The target is the Enhancer of rudimentary-domain-containing protein from Mucorales.

Target sequence: MTVHTILLTQKDQSPASRTYFDYETIASAMDNIAGLYEQKLQQENPRLGEIQYRAEDLFHFIDSHKEFVALVFDPSSSNYRPRDKEWIKQSLLRHFSNARSDPPQPRQQHQQQRSRGGGGYHRQSRRW

Starting minibinder sequence: MSFTRSQIDEFFEFLRRRIKRFSEEILEYVYEFVVASSDGALARELREEWREFLREFREARRR

Folding the sequences together gives this model.
Amino acid sequence: MTVHTILLTQKDQSPASRTYFDYETIASAMDNIAGLYEQKLQQENPRLGEIQYRAEDLFHFIDSHKEFVALVFDPSSSNYRPRDKEWIKQSLLRHFSNARSDPPQPRQQHQQQRSRGGGGYHRQSRRW
Amino acid sequence: MSFTRSQIDEFFEFLRRRIKRFSEEILEYVYEFVVASSDGALARELREEWREFLREFREARRR
Repeated sequence: MTVHTILLTQKDQSPASRTYFDYETIASAMDNIAGLYEQKLQQENPRLGEIQYRAEDLFHFIDSHKEFVALVFDPSSSNYRPRDKEWIKQSLLRHFSNARSDPPQPRQQHQQQRSRGGGGYHRQSRRW
Repeated sequence: MSFTRSQIDEFFEFLRRRIKRFSEEILEYVYEFVVASSDGALARELREEWREFLREFREARRR
């Protein structure tokens, strides 16, 4: 089941900082939201080879935006529903917690695979 | 990043294909979001297109 997601963001008080993205799935949307922050970190730290951050850091990045809204398709109502920053943070936690879940095997001893759909996302560099 | 005309056209086409899946309130929010970020000439064009788009939305809801 595809949960198409539209992301609307505005970085600062200027309406010129508004942009939008759309994603075929909510998982892709979550990967790309993390990617926005990772791109910012790479721009701010171009000499660093590996980017590490905590979920709290990503959440502060989201909070710093003037607007950060997801329109998420709800199949049960056949409507897009608006989701605010708090919903998005919880969705990010669920999405990346699945990649960090501790199965019967010791996953913490193995490097996690990079996130699907997000090539530039480094899940094993996230401290969630 | 500012929107290009091509990006706006693609986005509005995306919305038209799913027009019954949006409330009028959501569409108005999206319109304001896109139009307010556009320069003056493009904003005027979008205002006319928004009127047409809203008309299409209302027609689709009646069916």

All structures and binding effects described here are computed, and none has been measured.

The first variant combines M1H, at the binder's N-terminus, with S37N in helix 2. Neither original residue has assignable contacts, because the starting design cannot be placed reliably on the target. Computed binding goes down. The placement remains uncertain and offers no explanation.

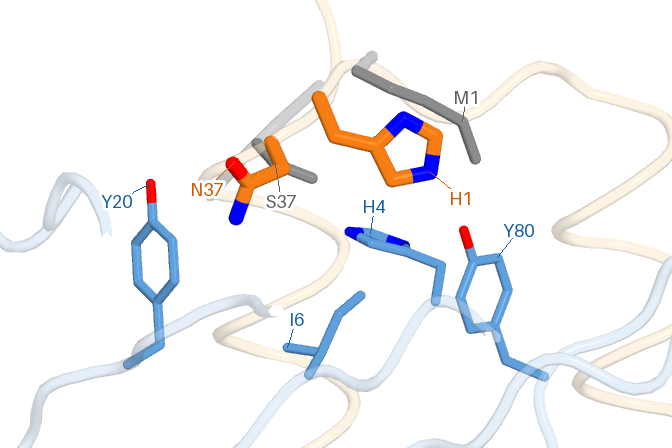
M1H and S37N near target H4, I6, Y20 and Y80, with the old binder laid onto the new pose, old side chains gray, new ones orange and target residues blue. Dashes in these pictures mark polar contacts in a single prediction; the text follows the consensus of the predictions, so the two can differ.

M1Q alone replaces the same methionine with a polar amide. Predicted binding is essentially unchanged, and the binder still lacks a defined position.

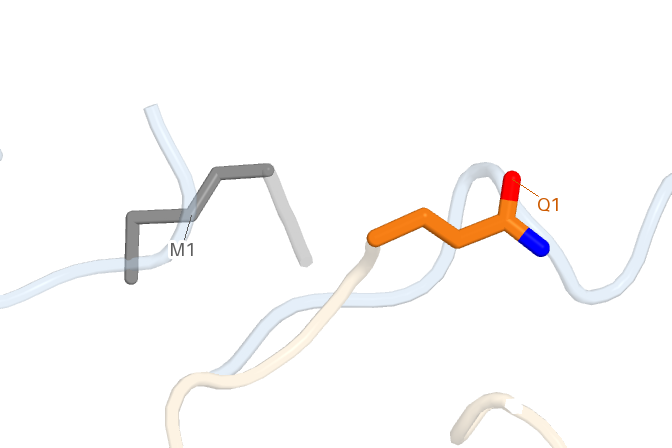
M1Q, with the old binder laid onto the new pose and no target residue close enough to draw.

F22V shrinks a loop residue of the unplaced binder, while E32D shortens an acid in helix 2. The predicted effect is negative, for reasons the uncertain structure cannot reveal.

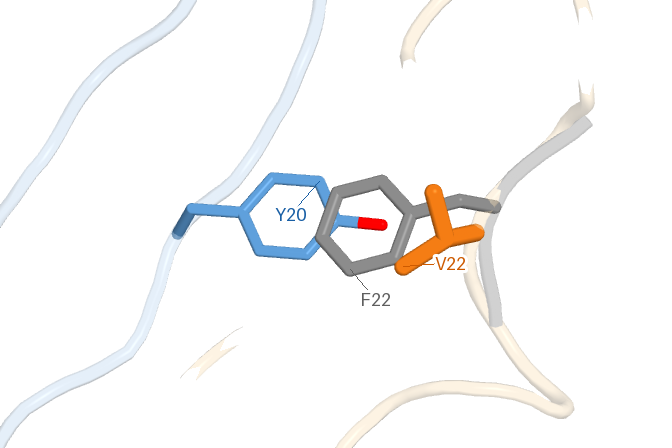
F22V near target Y20, with the old binder laid onto the new pose.

F14I exchanges a helix 1 ring with no known partners for a branched aliphatic side chain. Computed binding goes up sharply, and this variant becomes the parent, the design on which further substitutions are made. The binder now adopts a defined position, with I14 against target D22. Isoleucine probably fits where the larger ring kept the helix from settling.

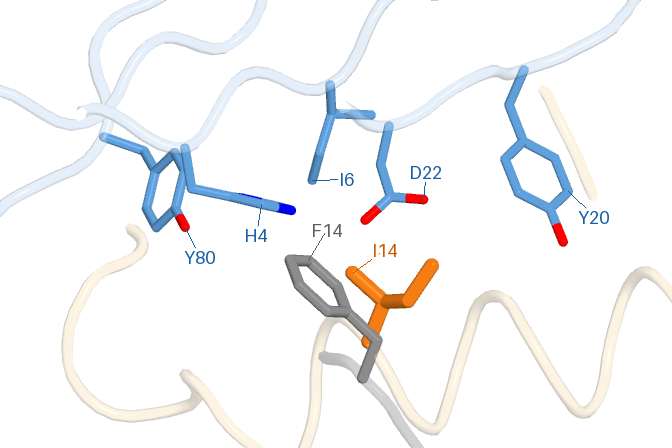
F14I with target H4, I6, Y20, D22 and Y80.

The reversion I14F is combined with R21T and F33Q. In the parent, I14 touches target D22, R21 lies against target F73, S78 and Y80, and F33 contacts target L8, T9, R18 and E67. Predicted binding is far weaker, and the defined placement is lost. Restoring F14 could suffice to explain this, although the other substitutions may contribute.

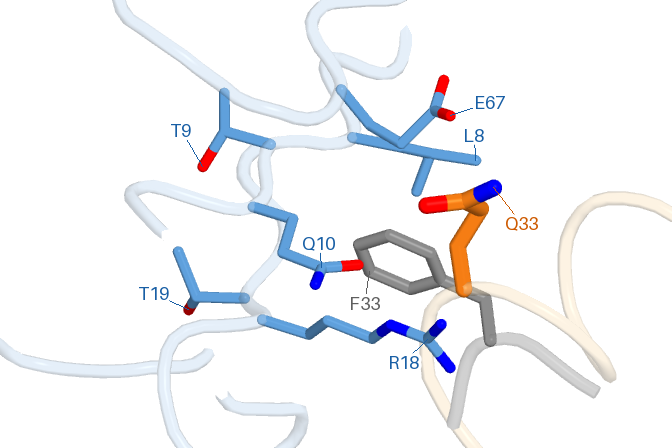
F33Q with target L8, T9, R18 and E67.

R18H, S37G and D39E are introduced together. Binder R18 contacts target H4 and hydrogen-bonds to target Y80, S37 grazes target P15 and R18, and D39 has no stable partner. Computed binding holds level, so the parent stays. Histidine keeps both neighbours without the hydrogen bond, suggesting that this bond is dispensable.

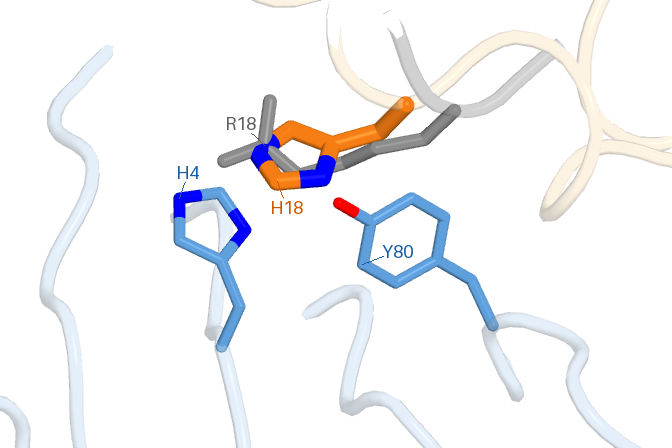
R18H with target H4 and Y80.

Y29D replaces a helix 2 tyrosine that rests on target L8 and V69 and hydrogen-bonds to target E67. The predicted effect is strongly negative. Aspartate makes no lasting contact: it is probably too short and polar for the hydrophobic patch, and E67 may repel its charge.

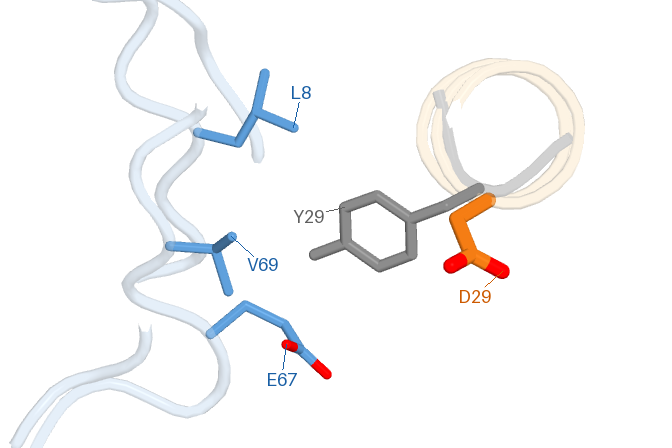
Y29D with target L8, E67 and V69.

In helix 1, F11V removes a ring that touches target I6, L8 and Y20. Predicted binding is about the same, and the substitution is not kept. Valine reaches only Y20, but binder Q7 and E10 now also lean on that tyrosine, perhaps compensating.

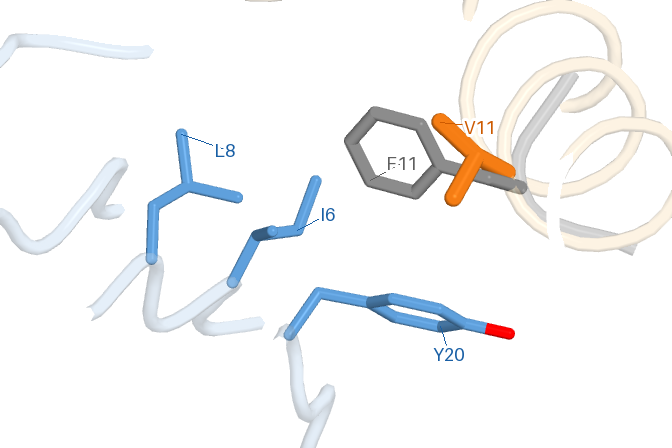
F11V with target I6, L8 and Y20.

E10R reverses a charge that skims target Y20, and R18H again alters the residue beside target H4 and Y80. Computed binding goes up, and both substitutions enter the parent. H18 keeps both neighbours and R10 only brushes Y20, which gains contact with binder I14 and a hydrogen bond from the F11 backbone. A positive charge may suit the nearby target D22, but neither substitution is tested alone.

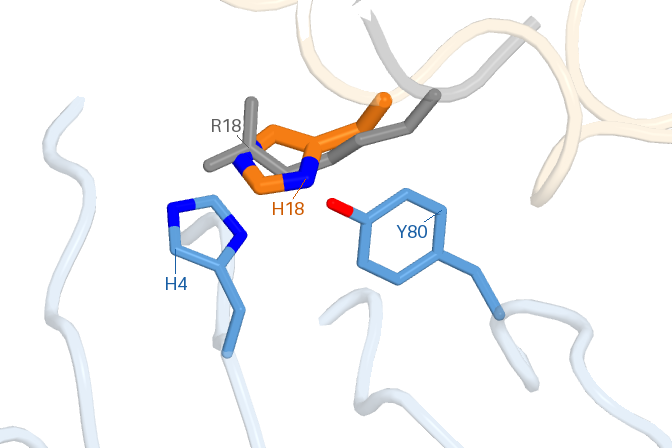
R18H with target H4 and Y80.

Q7I, Y29N and V34L span two helices. The Q7 backbone hydrogen-bonds to target Y20, Y29 engages target L8, V69 and E67, and V34 has no regular partner. Predicted binding is much weaker. Although I7 adds packing against Y20, N29 disengages, and the binder backbone at E32 and F33 loses its bonds to target R18. As with Y29D, removal of the tyrosine is the likely cause.

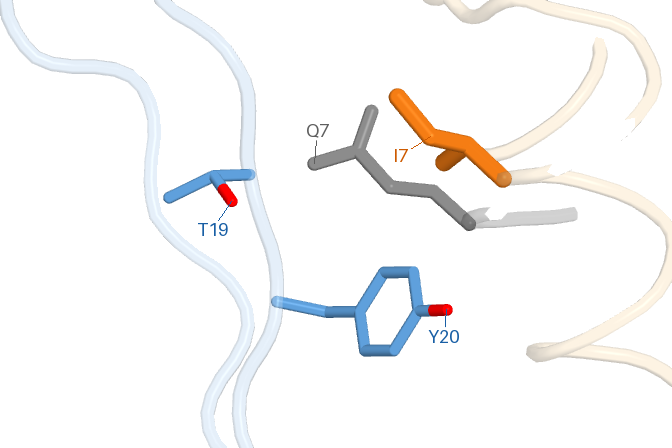
Q7I with target T19 and Y20.

F3M, H18N and I26M alter residues that lie, respectively, against target R18, T19 and Y20, against H4 and Y80, and against L71 and P82. The predicted effect is negative. M26 additionally reaches target Y80 and R81, but M3 loses target R18 and N18 loses target H4. The original rings may cover these surfaces better.

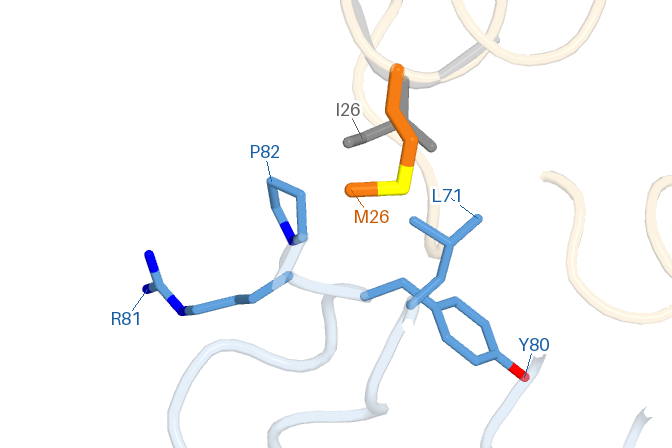
I26M with target L71, Y80, R81 and P82.

Another variant carries Q7G, F22R and V30H. Q7 bonds through its backbone to target Y20, F22 rests on target I6 and Y80, and V30 just reaches target L71. Computed binding goes down steeply, and the binder can no longer be placed reliably. Polar groups facing hydrophobic surfaces are a plausible cause, and glycine may also loosen helix 1.

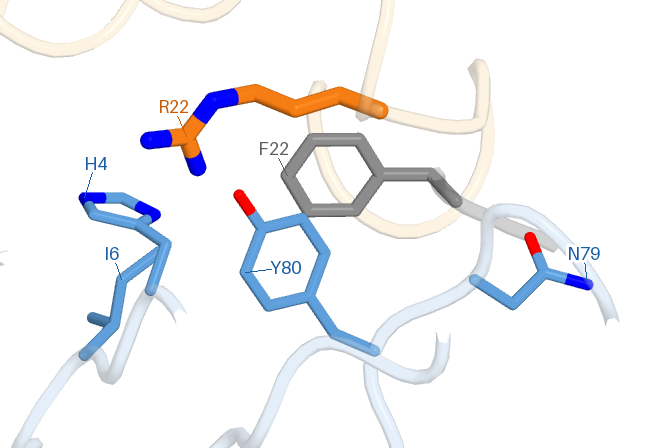
F22R with target H4, I6, N79 and Y80.

R21G removes a side chain lying on target F73 and Y80, S37G removes one touching target R18, and A41R changes a helix 3 residue without stable contacts. Predicted binding is stronger, and all three are carried forward. G21 retains the backbone-to-backbone hydrogen bond with target Y80, G37 grazes target P15 and R18, and R41 remains unengaged. Binder H18 gains a hydrogen bond to Y80, I26 shifts from target P82 to Y80, and S2 pairs its backbone with that of target A16. Smaller side chains may allow closer seating, though no single substitution can be credited.

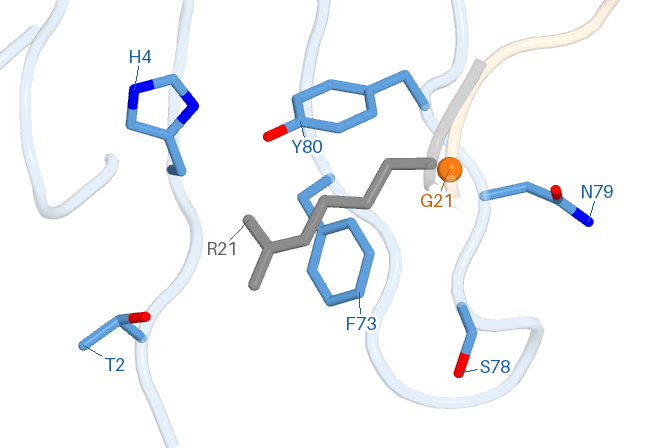
R21G with target F73, S78, N79 and Y80.

Q7L, beside target Y20, is paired with F33Y, which adds a hydroxyl to the ring contacting target L8, T9, R18 and E67. Computed binding goes down. L7 gains packing with Y20 and Y33 hydrogen-bonds to the T9 backbone, but binder Y29 loses its bond to E67 and I26 leaves target Y80. The new interactions may come at the expense of better ones.

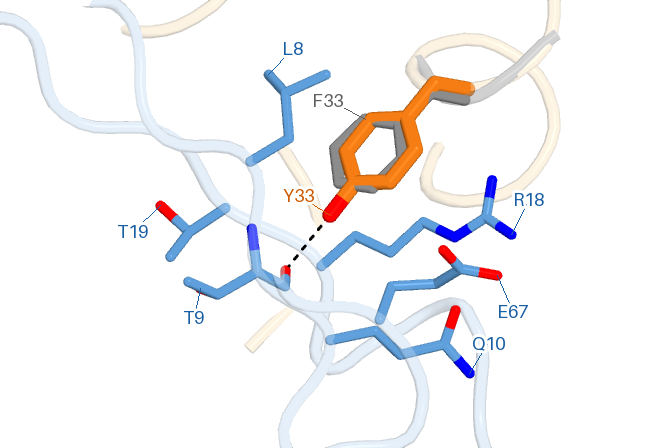
F33Y with target L8, T9, R18 and E67.

G37V adds a branched side chain where helix 2 skims target P15 and R18. The predicted effect is large and negative. Valine presses on both residues, while binder S2 loses its bond to target A16 and I26 its contact with target Y80. The added bulk probably acts as a wedge.

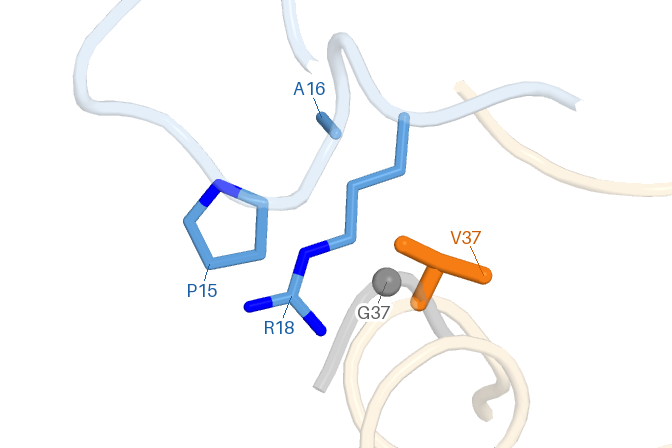
G37V with target P15, A16 and R18.

Q7R and F11V change residues whose backbones bond to target Y20, which the F11 ring also touches. Predicted binding hardly moves, and the parent is retained. R7 adds hydrogen bonds to target T19 and the Y20 backbone without evident net benefit. V11 keeps its Y20 contacts, again suggesting that a smaller hydrophobic residue suffices.

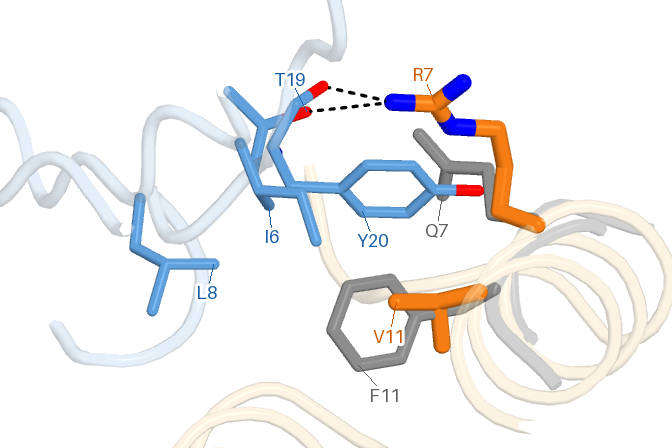
Q7R and F11V with target I6, L8, T19 and Y20.

G21R is combined with V30L and A36G. G21 bonds to the target Y80 backbone, V30 lightly touches target L8 and L71, and A36 brushes target P15 and R18. The predicted effect is neutral, and none is kept. R21 regains target F73 and L30 packs against target I6, L8 and L71, but binder positions 18 and 21 lose their hydrogen bonds to Y80. These gains and losses may cancel.

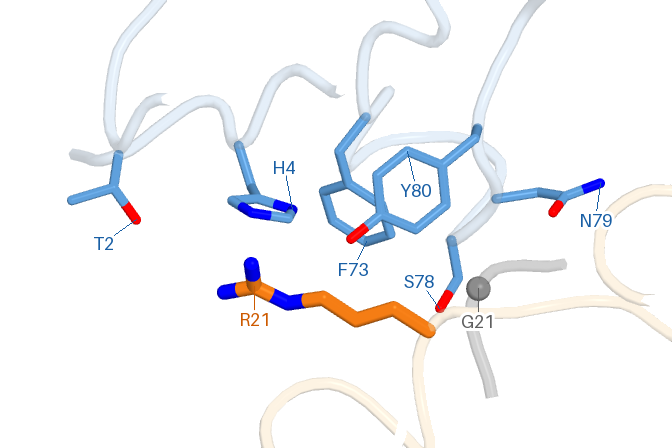
G21R with target F73, S78, N79 and Y80.

V30I and G37A each add a carbon at a glancing contact, the former by target L8 and L71, the latter by target P15 and R18. Predicted binding is weaker. I30 settles on L71 and A37 on R18, while binder S2 loses its bond to target A16. The resemblance to G37V suggests crowding at position 37, although V30I may contribute.

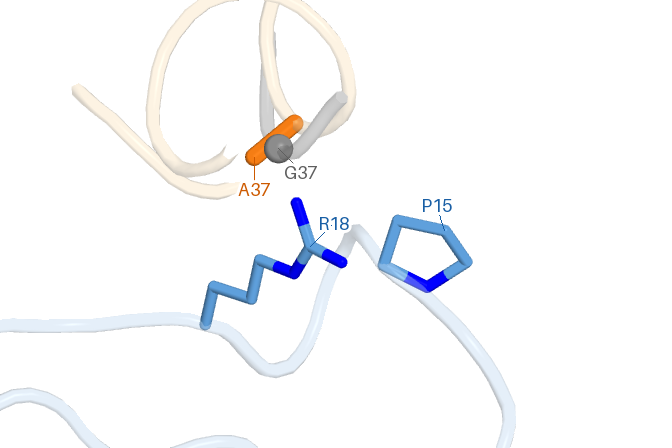
G37A with target P15 and R18.

F11Q puts an amide in place of the ring resting on target Y20. Computed binding goes down markedly. Glutamine preserves the Y20 contacts, and only the packing of binder I26 on target Y80 disappears, so the contacts explain little. Since valine is tolerated, the cost may lie in partly burying a polar group.

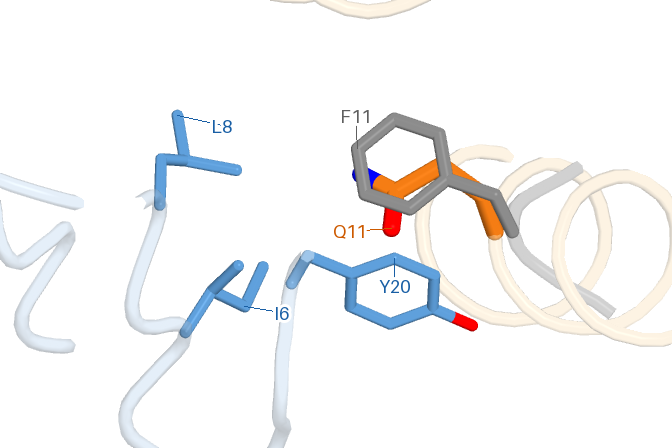
F11Q with target I6, L8 and Y20.

The best design overall carries E10R, F14I, R18H, R21G, S37G and A41R. Its interface is confidently modelled, and its predicted binding is far stronger than that of the starting design.

Final sequence: MSFTRSQIDRFFEILRRHIKGFSEEILEYVYEFVVAGSDGRLARELREEWREFLREFREARRR

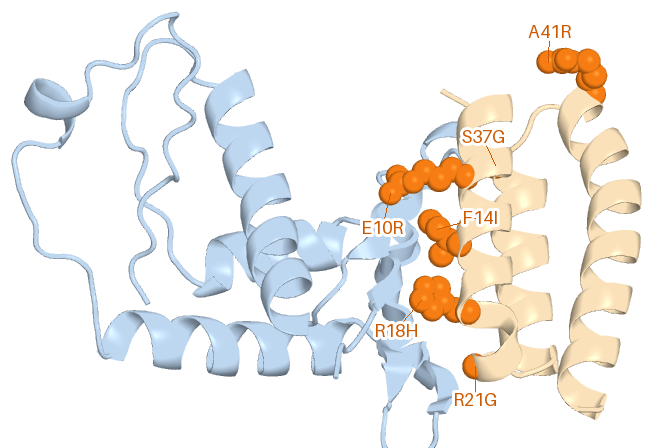
The final complex, with the target pale blue, the binder pale orange and side chains that differ from the start as orange spheres.

The predictions favor a binder that covers the target's strands with hydrophobic side chains of the appropriate size. The clearest preferences are isoleucine over phenylalanine at binder position 14, against target I6 and D22; tyrosine at 29, against target L8 and E67; and a nonpolar residue, phenylalanine or valine, at 11 beside target Y20. Combined substitutions more tentatively support keeping F3 on target R18 to Y20, F22 and I26 around target Y80, and F33 on target L8, T9, R18 and E67.

Around this core, the modelled binder backbone hydrogen-bonds to target A16, R18, Y20 and Y80, while binder H18 engages target H4 and Y80 and R10 forms a salt bridge with target D22. Glycine suffices at binder position 21 and appears well suited to 37, where the helix passes close to target P15 and R18. The predictions argue against bulk at 37, short polar residues at 29 and glutamine at 11, and against adding local contacts that displace interactions elsewhere.